# Designing a minibinder for Gloeobacter Gll3737

The target is the Gll3737 protein from Gloeobacter, or possibly one domain of it.

Target sequence: MPEPMDIYSSSGTLAALTVTSLAESLRWYRDALGFEVVSTLPGSDGLPVRARLRWAPNAEIVLLEQDPAVRLEGERGIGFSVTFWAAGRGVEPIAEQALAHGADIVGEPRDQPWGLREITIYDPDCYRLVFAEPLA

Starting binder sequence: MYKVDVDVYKSKDENGKEFLTIFVFAKINTDDYSEEELIEIYLEIIRQGLKQEGIDINVDDFDAEPKIIYRNGKNYFILKKDDTYLYAVAR

Computed backbone of the complex, before any changes:
Amino acid sequence: MPEPMDIYSSSGTLAALTVTSLAESLRWYRDALGFEVVSTLPGSDGLPVRARLRWAPNAEIVLLEQDPAVRLEGERGIGFSVTFWAAGRGVEPIAEQALAHGADIVGEPRDQPWGLREITIYDPDCYRLVFAEPLA
Amino acid sequence: MYKVDVDVYKSKDENGKEFLTIFVFAKINTDDYSEEELIEIYLEIIRQGLKQEGIDINVDDFDAEPKIIYRNGKNYFILKKDDTYLYAVAR
Repeated sequence: MPEPMDIYSSSGTLAALTVTSLAESLRWYRDALGFEVVSTLPGSDGLPVRARLRWAPNAEIVLLEQDPAVRLEGERGIGFSVTFWAAGRGVEPIAEQALAHGADIVGEPRDQPWGLREITIYDPDCYRLVFAEPLA
Repeated sequence: MYKVDVDVYKSKDENGKEFLTIFVFAKINTDDYSEEELIEIYLEIIRQGLKQEGIDINVDDFDAEPKIIYRNGKNYFILKKDDTYLYAVAR
């Protein structure tokens, strides 16, 4: 059986977030949070329309440029979040870097009843990104 | 003389084809200029960005059908040649 192609390097599911400016979001995710931009896909007019971003091995997301022909109504990210494991980096250093780039952060890190210390950071389109580590 | 930010991405599409994507961001009051004037401003912005990063790409080698695209509240100027995409992004 052939090995899966590299485009499926993270197993399971991928979250896809529709953003208002892929160019600006790529810069923000890279600089504010340290994501690696793994690939971009140009559309027929040459403007990039899709990117795959990597937080860690097997931890990737997809960003999609909003298609002006597809109507999106309402606030983005309500009732939804994407959680990333902060092990090896720490929740507080992640929050510090994001704040240095003007990110909007939901309060201080919180100790949750499920045994994790978490911080929530809004991306430029108000999607909720949760970074989690075990309680000491 | 524009203050520019430059992003360089070496990436692959879904089929594994490699390409180079360069964004050059600048603050431009686009309402002050005609389309012909904007094209020249965007070309200069790309040249400044390439020079700033030491990237040896001659903008004049790109074909003469540049595009200005307005999408999602932003203006993009696009040049492409083979697997290289150069963008100027107005802020």

All structures here are modeled, so every effect on binding is a prediction rather than a measurement.

## Step 1: F23→Y and F25→E

With these two substitutions, the binder scores below the starting design, which remains the current lead. Both phenylalanines sit on the binder's second strand, F23 against target A23 and P48, and F25 against target A23 and E24. The variant has no reliable docking arrangement. A glutamate near target E24 could be repelled, but its effect cannot be separated from the tyrosine's.

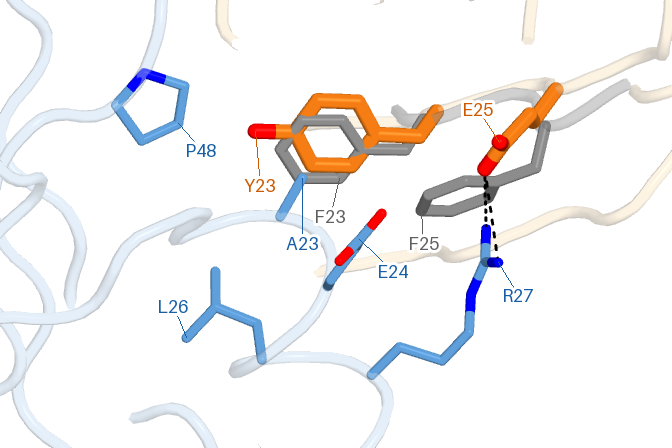
F23→Y and F25→E, with old side chains gray, new ones orange, and target A23, E24, L26, R27 and P48 blue. Each close-up shows one of several predicted models, with close polar atoms joined by dashes; the text goes by what most predictions agree on, which may be fewer bonds.

## Step 2: V4→L and K12→I

This pair ranks better and becomes the current lead. On the binder's first strand, K12 only grazes the target, whereas I12 rests against target S39 and forms a backbone hydrogen bond with T40. Isoleucine favors extended strands, which may help the backbones pair. Binder D5 also gains a salt bridge to target R27. Loop position 4 makes no lasting contact, though it may contribute indirectly.

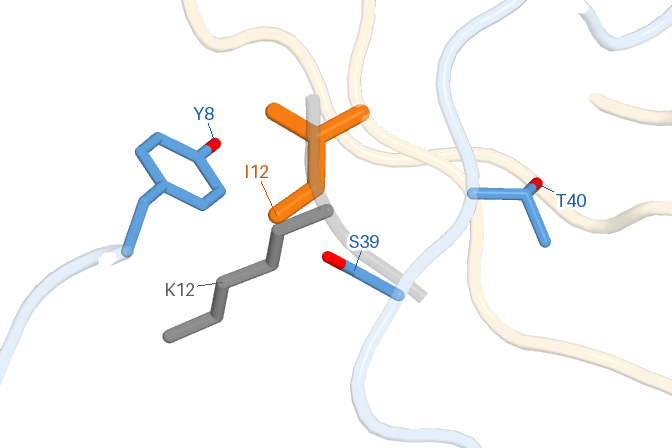
K12→I beside target Y8, S39 and T40.

## Step 3: F25→Y and R71→T

The variant is inferior by the score and is dropped. Binder R71, on the third strand, forms salt bridges with target D45 and E65 and lies against L47 and P68. Threonine, short and uncharged, keeps only L47. Binder Y25 gains a hydrogen bond to the target's A23 backbone, so the lost salt bridges are the likelier cause.

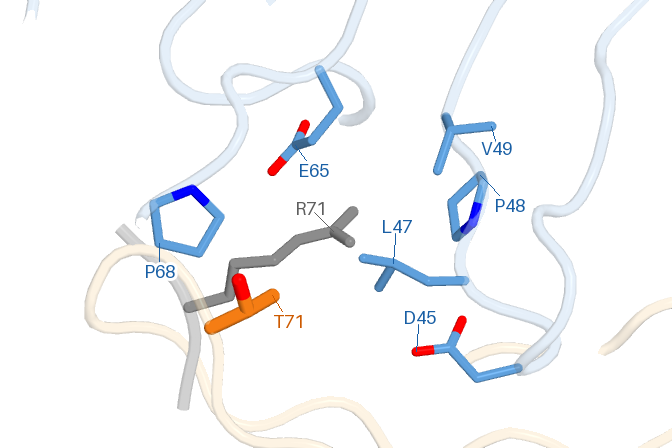
R71→T among target D45, L47, E65 and P68.

## Step 4: D7→Q, F25→R and Y76→R

Together these rank far worse, and the current lead stands. No dependable complex emerges. Glutamine cannot reproduce binder D7's salt bridges to target R27 and R30, while the arginines replace rings that cover target A23 and L47. Any of these changes could be responsible.

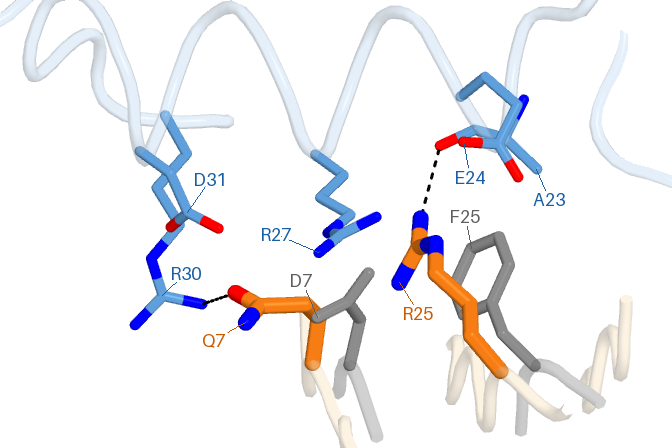
F25→R and D7→Q near target A23, E24, R27 and R30.

## Step 5: F23→W, R71→W and R91→K

This combination scores far below the current lead and is discarded. Binder W23 preserves the phenylalanine's contacts, but W71 forfeits both salt bridges, and K91, at the binder's C-terminus, loses the one to target E24. Binder I12 also comes away from the target strand. Extra aromatic bulk seems a poor exchange for these polar links.

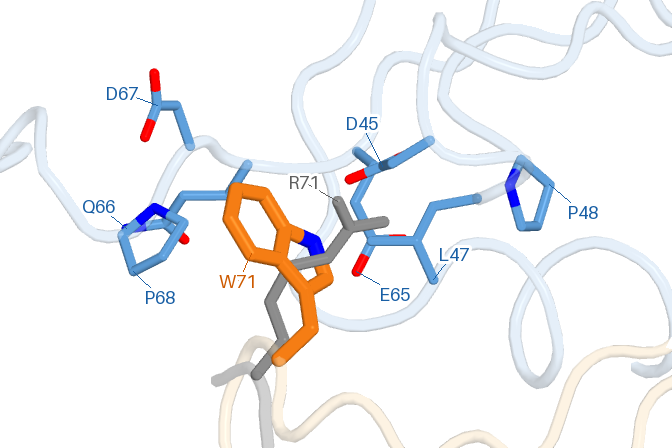
R71→W near target D45, L47, E65, D67 and P68.

## Step 6: Y85→I

This substitution ranks about level with the current lead and is not kept. On the binder's fifth strand, the tyrosine touches target G46, while isoleucine touches P42. Neighboring contacts shift too, suggesting that this loop accepts more than one hydrophobic arrangement.

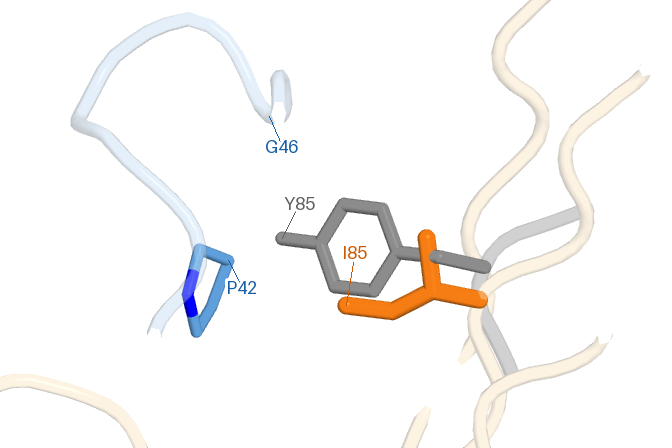
Y85→I beside target P42 and G46.

## Step 7: D13→R

The score is essentially unchanged, and the current lead stays. Binder D13 lies against target P42, whereas arginine just brushes L41. Hydrogen bonds from binder S11 and I12 to target T40 also disappear, so the contacts do not explain the tie.

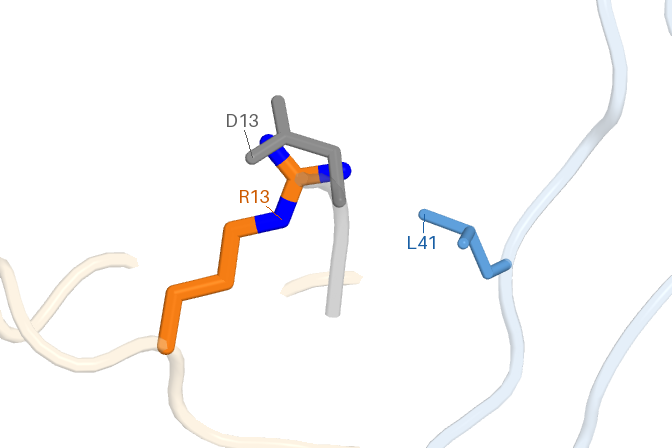
D13→R near target L41, with the old binder superimposed on the new pose.

## Step 8: S11→T, F23→Y and R91→V

The resulting design ranks far worse and is set aside. Binder T11 touches target V38 and S39 but lacks serine's hydrogen bond to T40, and binder I12 loses its backbone pairing. Binder Y23 no longer reaches target P48, and V91 cannot form a salt bridge with target E24. A new bridge from binder K74 to E24 apparently fails to offset these losses.

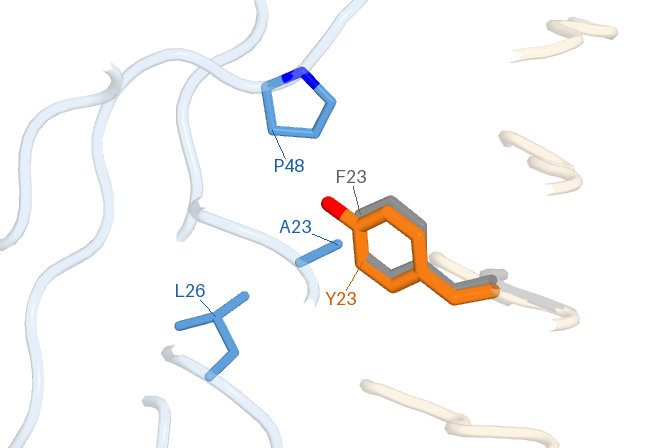
F23→Y near target A23, L26 and P48.

## Step 9: M1→G and K10→P

These substitutions are superior by the score and carry forward. Binder P10 retains the lysine's backbone hydrogen bond with target T40 and adds another from its backbone to that residue. Proline's ring restricts the chain and may hold the first strand in a shape suited to pairing. Binder position 1 makes no persistent contact, but its contribution is not isolated.

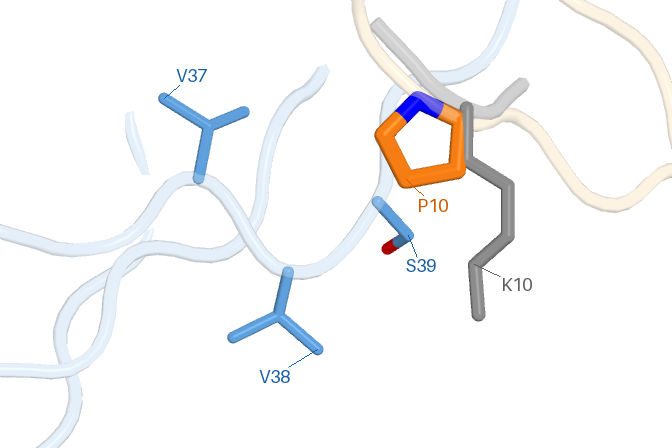
K10→P alongside target V37, V38 and S39.

## Step 10: I46→L and I78→V

The pair scores below the current lead and is not retained. Binder I78, on the fourth strand, touches target G46 and L47, and the shorter valine loses both contacts in this model. That may matter, as may altered packing around position 46, in the binder's helix and away from the interface.

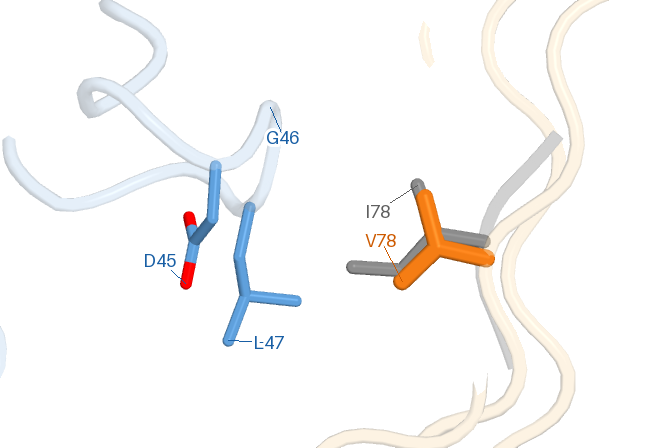
I78→V near target D45, G46 and L47.

## Step 11: D13→E and R91→K

This variant ranks worse, leaving the current lead in place. Binder E13 reaches target S39 and L41, but binder P10 and S11 lose their hydrogen bonds to T40. Lysine at binder position 91 again misses target E24, although binder K74 picks it up. The disrupted strand pairing plausibly outweighs the gains.

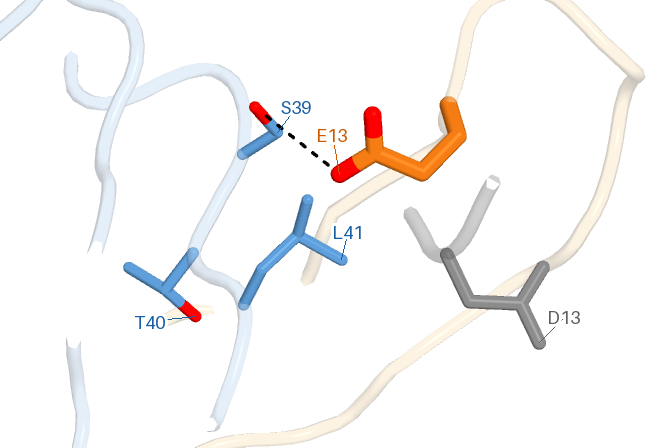
D13→E near target S39, T40 and L41, with the old binder overlaid on the new pose.

## Step 12: D63→L and K74→T

The design scores about the same and is not adopted. Binder T74 has less contact with target S21 than lysine does, and loop position 63 stays off the interface. Binder P10 loses its hydrogen bonds, but new contacts with target T20, A23 and P48 may compensate.

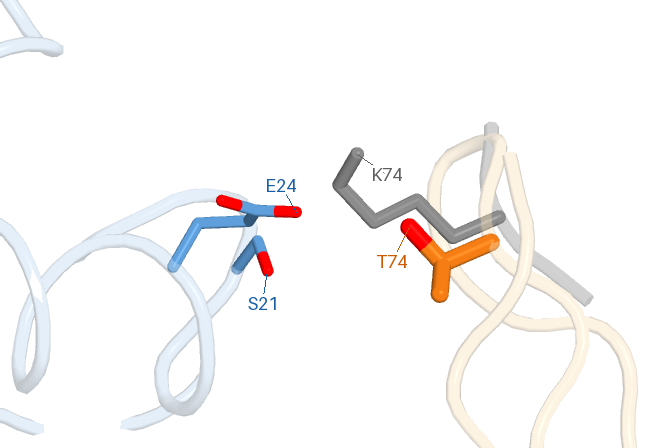
K74→T beside target S21 and E24.

## Step 13: D7→Q and Y9→E

By the score, this pair is far inferior and is discarded. In the current lead, binder D7 pairs with target R27 and R30, while Y9 covers target L26, V37 and T40 and hydrogen-bonds to R30. The variant cannot be placed confidently. Moving the negative charge two positions along probably cannot replace both the salt bridges and the aromatic cover.

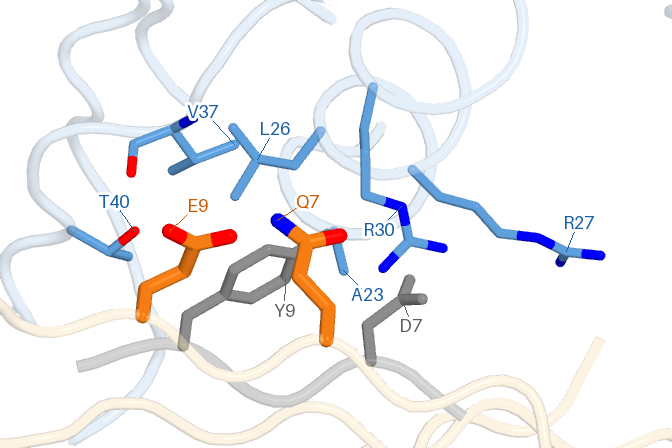
D7→Q and Y9→E near target L26, R27, R30, V37 and T40.

## Step 14: T21→A

This lone substitution scores above the current lead and replaces it. On the binder's second strand, threonine hydrogen-bonds to target T40, which alanine hardly touches. Binder S11 gives up a hydrogen bond too, but P10, D13 and K67 gain contacts with target V38, P42 and D45, respectively. The smaller side chain may let the surfaces settle together, outweighing the lost bonds.

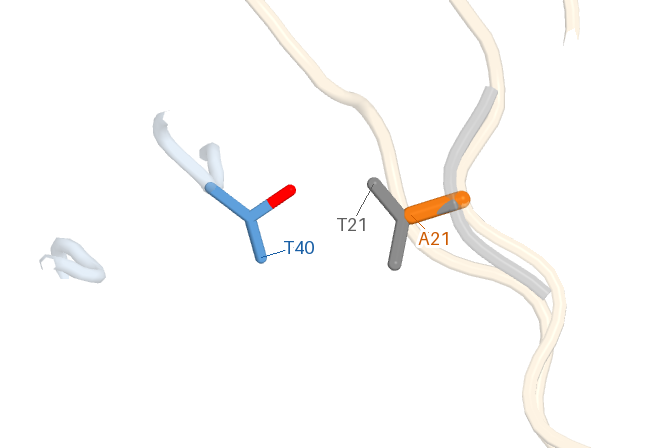
T21→A beside target T40.

## Step 15: P10→K and I12→K

Restoring both lysines ranks far worse, so the current lead holds. Each only skims the target strand, and the backbone hydrogen bonds from both positions to target T40 vanish. This supports a role for proline and isoleucine in strand pairing, without showing which matters more.

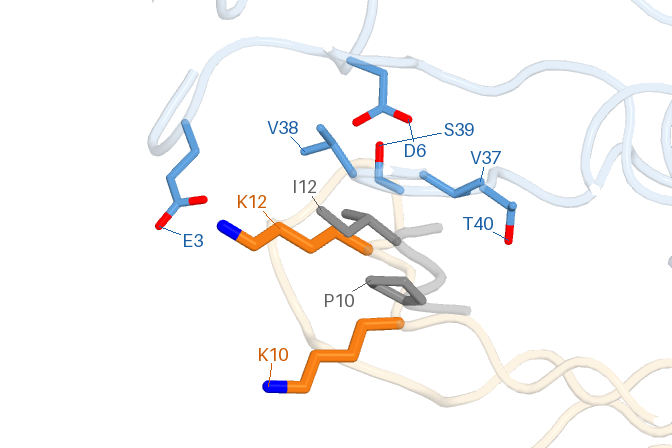
I12→K and P10→K along target V37, V38, S39 and T40.

## Step 16: S11→N and I12→R

The variant scores below the current lead and is dropped. Binder N11 still hydrogen-bonds to target T40, but R12 loses isoleucine's backbone bond and close fit against target S39. Like lysine, arginine is long, flexible and charged, and appears less suited to this position.

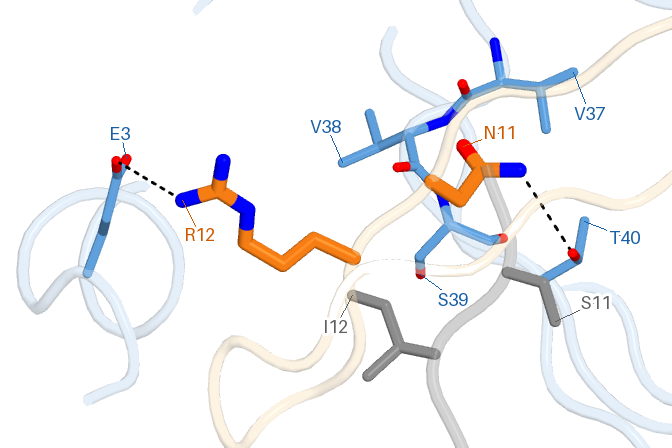
I12→R and S11→N near target V38, S39 and T40, with the old binder superimposed on the new pose.

## Step 17: A26→V, Y70→E and I78→V

The trio is superior by the score and becomes the current lead. Unlike in step 10, binder V78 keeps its contacts with target G46 and L47, so valine's fit seems to depend on context. Binder I69 and V89 gain contacts with target L47 and A23, respectively, while K74 loses its bridge to E24. Binder positions 26 and 70 make no stable contact, and no single substitution can take the credit.

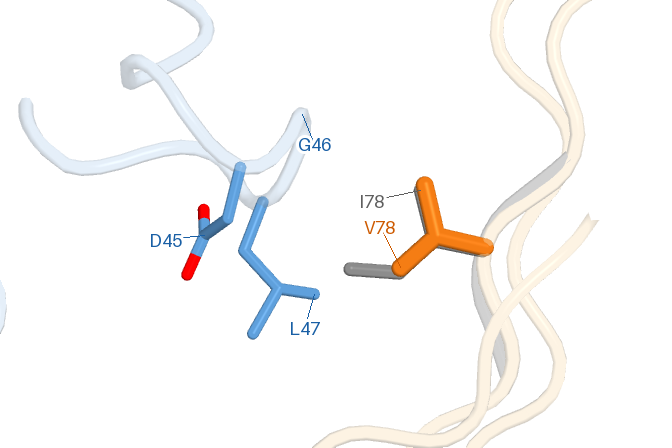
I78→V beside target D45, G46 and L47.

## Step 18: I28→L and I39→T

These rank about even with the current lead, which is retained. Neither the binder's loop position 28 nor its helix position 39 engages the target, and a hydrogen bond from binder K67 to target D45 is lost at little apparent cost.

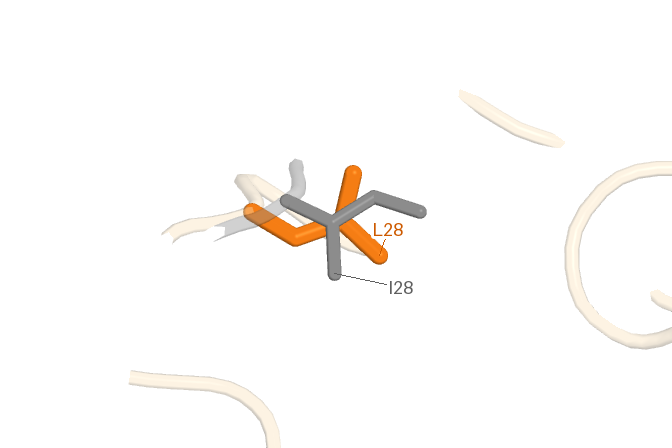
I28→L, with no target residue close enough to draw.

## Step 19: F19→L, I45→V and F62→Y

The score barely moves, and the current lead stays. Binder L19 only grazes target P42, binder D13 loses its contact there, and binder positions 45 and 62 remain off the interface. These conservative changes seem to be tolerated.

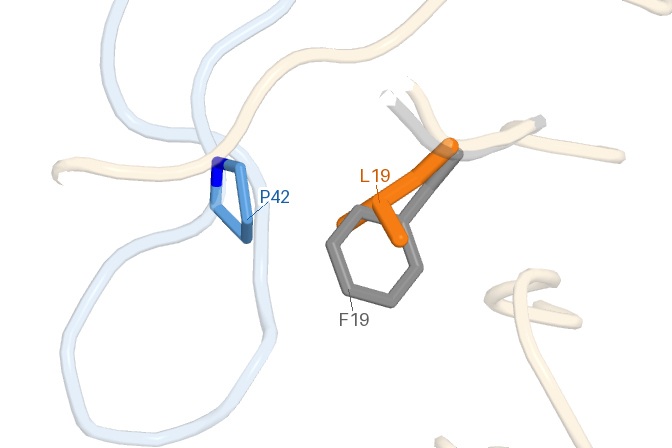
F19→L near target P42.

## What the target wants from a binder

The best design comes from step 17 and ranks far better than the start, with a confidently predicted interface. It carries M1→G, V4→L, K10→P, K12→I, T21→A, A26→V, Y70→E and I78→V.

Final binder sequence: GYKLDVDVYPSIDENGKEFLAIFVFVKINTDDYSEEELIEIYLEIIRQGLKQEGIDINVDDFDAEPKIIERNGKNYFVLKKDDTYLYAVAR

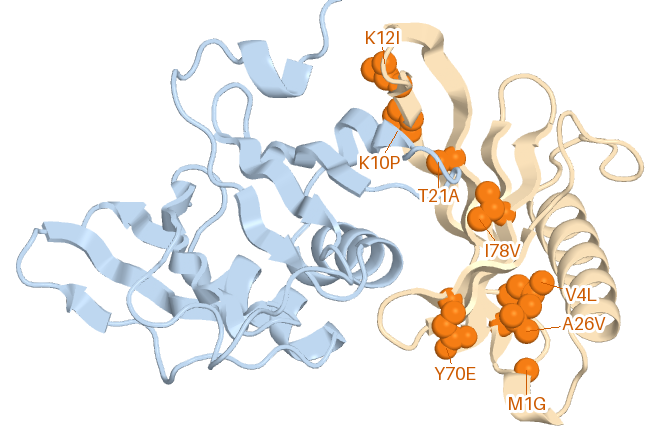
The final complex, with the target pale blue, the binder pale orange, and side chains that differ from the start as orange spheres.

The predictions favor a binder strand that pairs with the target around V38–T40, using P10, S11 and I12, with a small alanine nearby at binder position 21. They also favor complementary charges: binder D5 and D7 at the target's R27/R30 patch, R71 at target D45, and R91 at target E24.

Aromatic and aliphatic side chains supply the remaining cover. Binder Y9 lies on target L26 and V37, F23 and F25 on target A23, and I69, Y76, V78 and Y87 around target L47. Binder positions 13, 74 and 85 appear more forgiving.

The models argue against long basic residues at binder position 12, charges replacing the interface's aromatic rings, and removal of the salt bridges from D7, R71 or R91. These warnings rest on combined substitutions, so they are firmer for the pattern than for any one residue.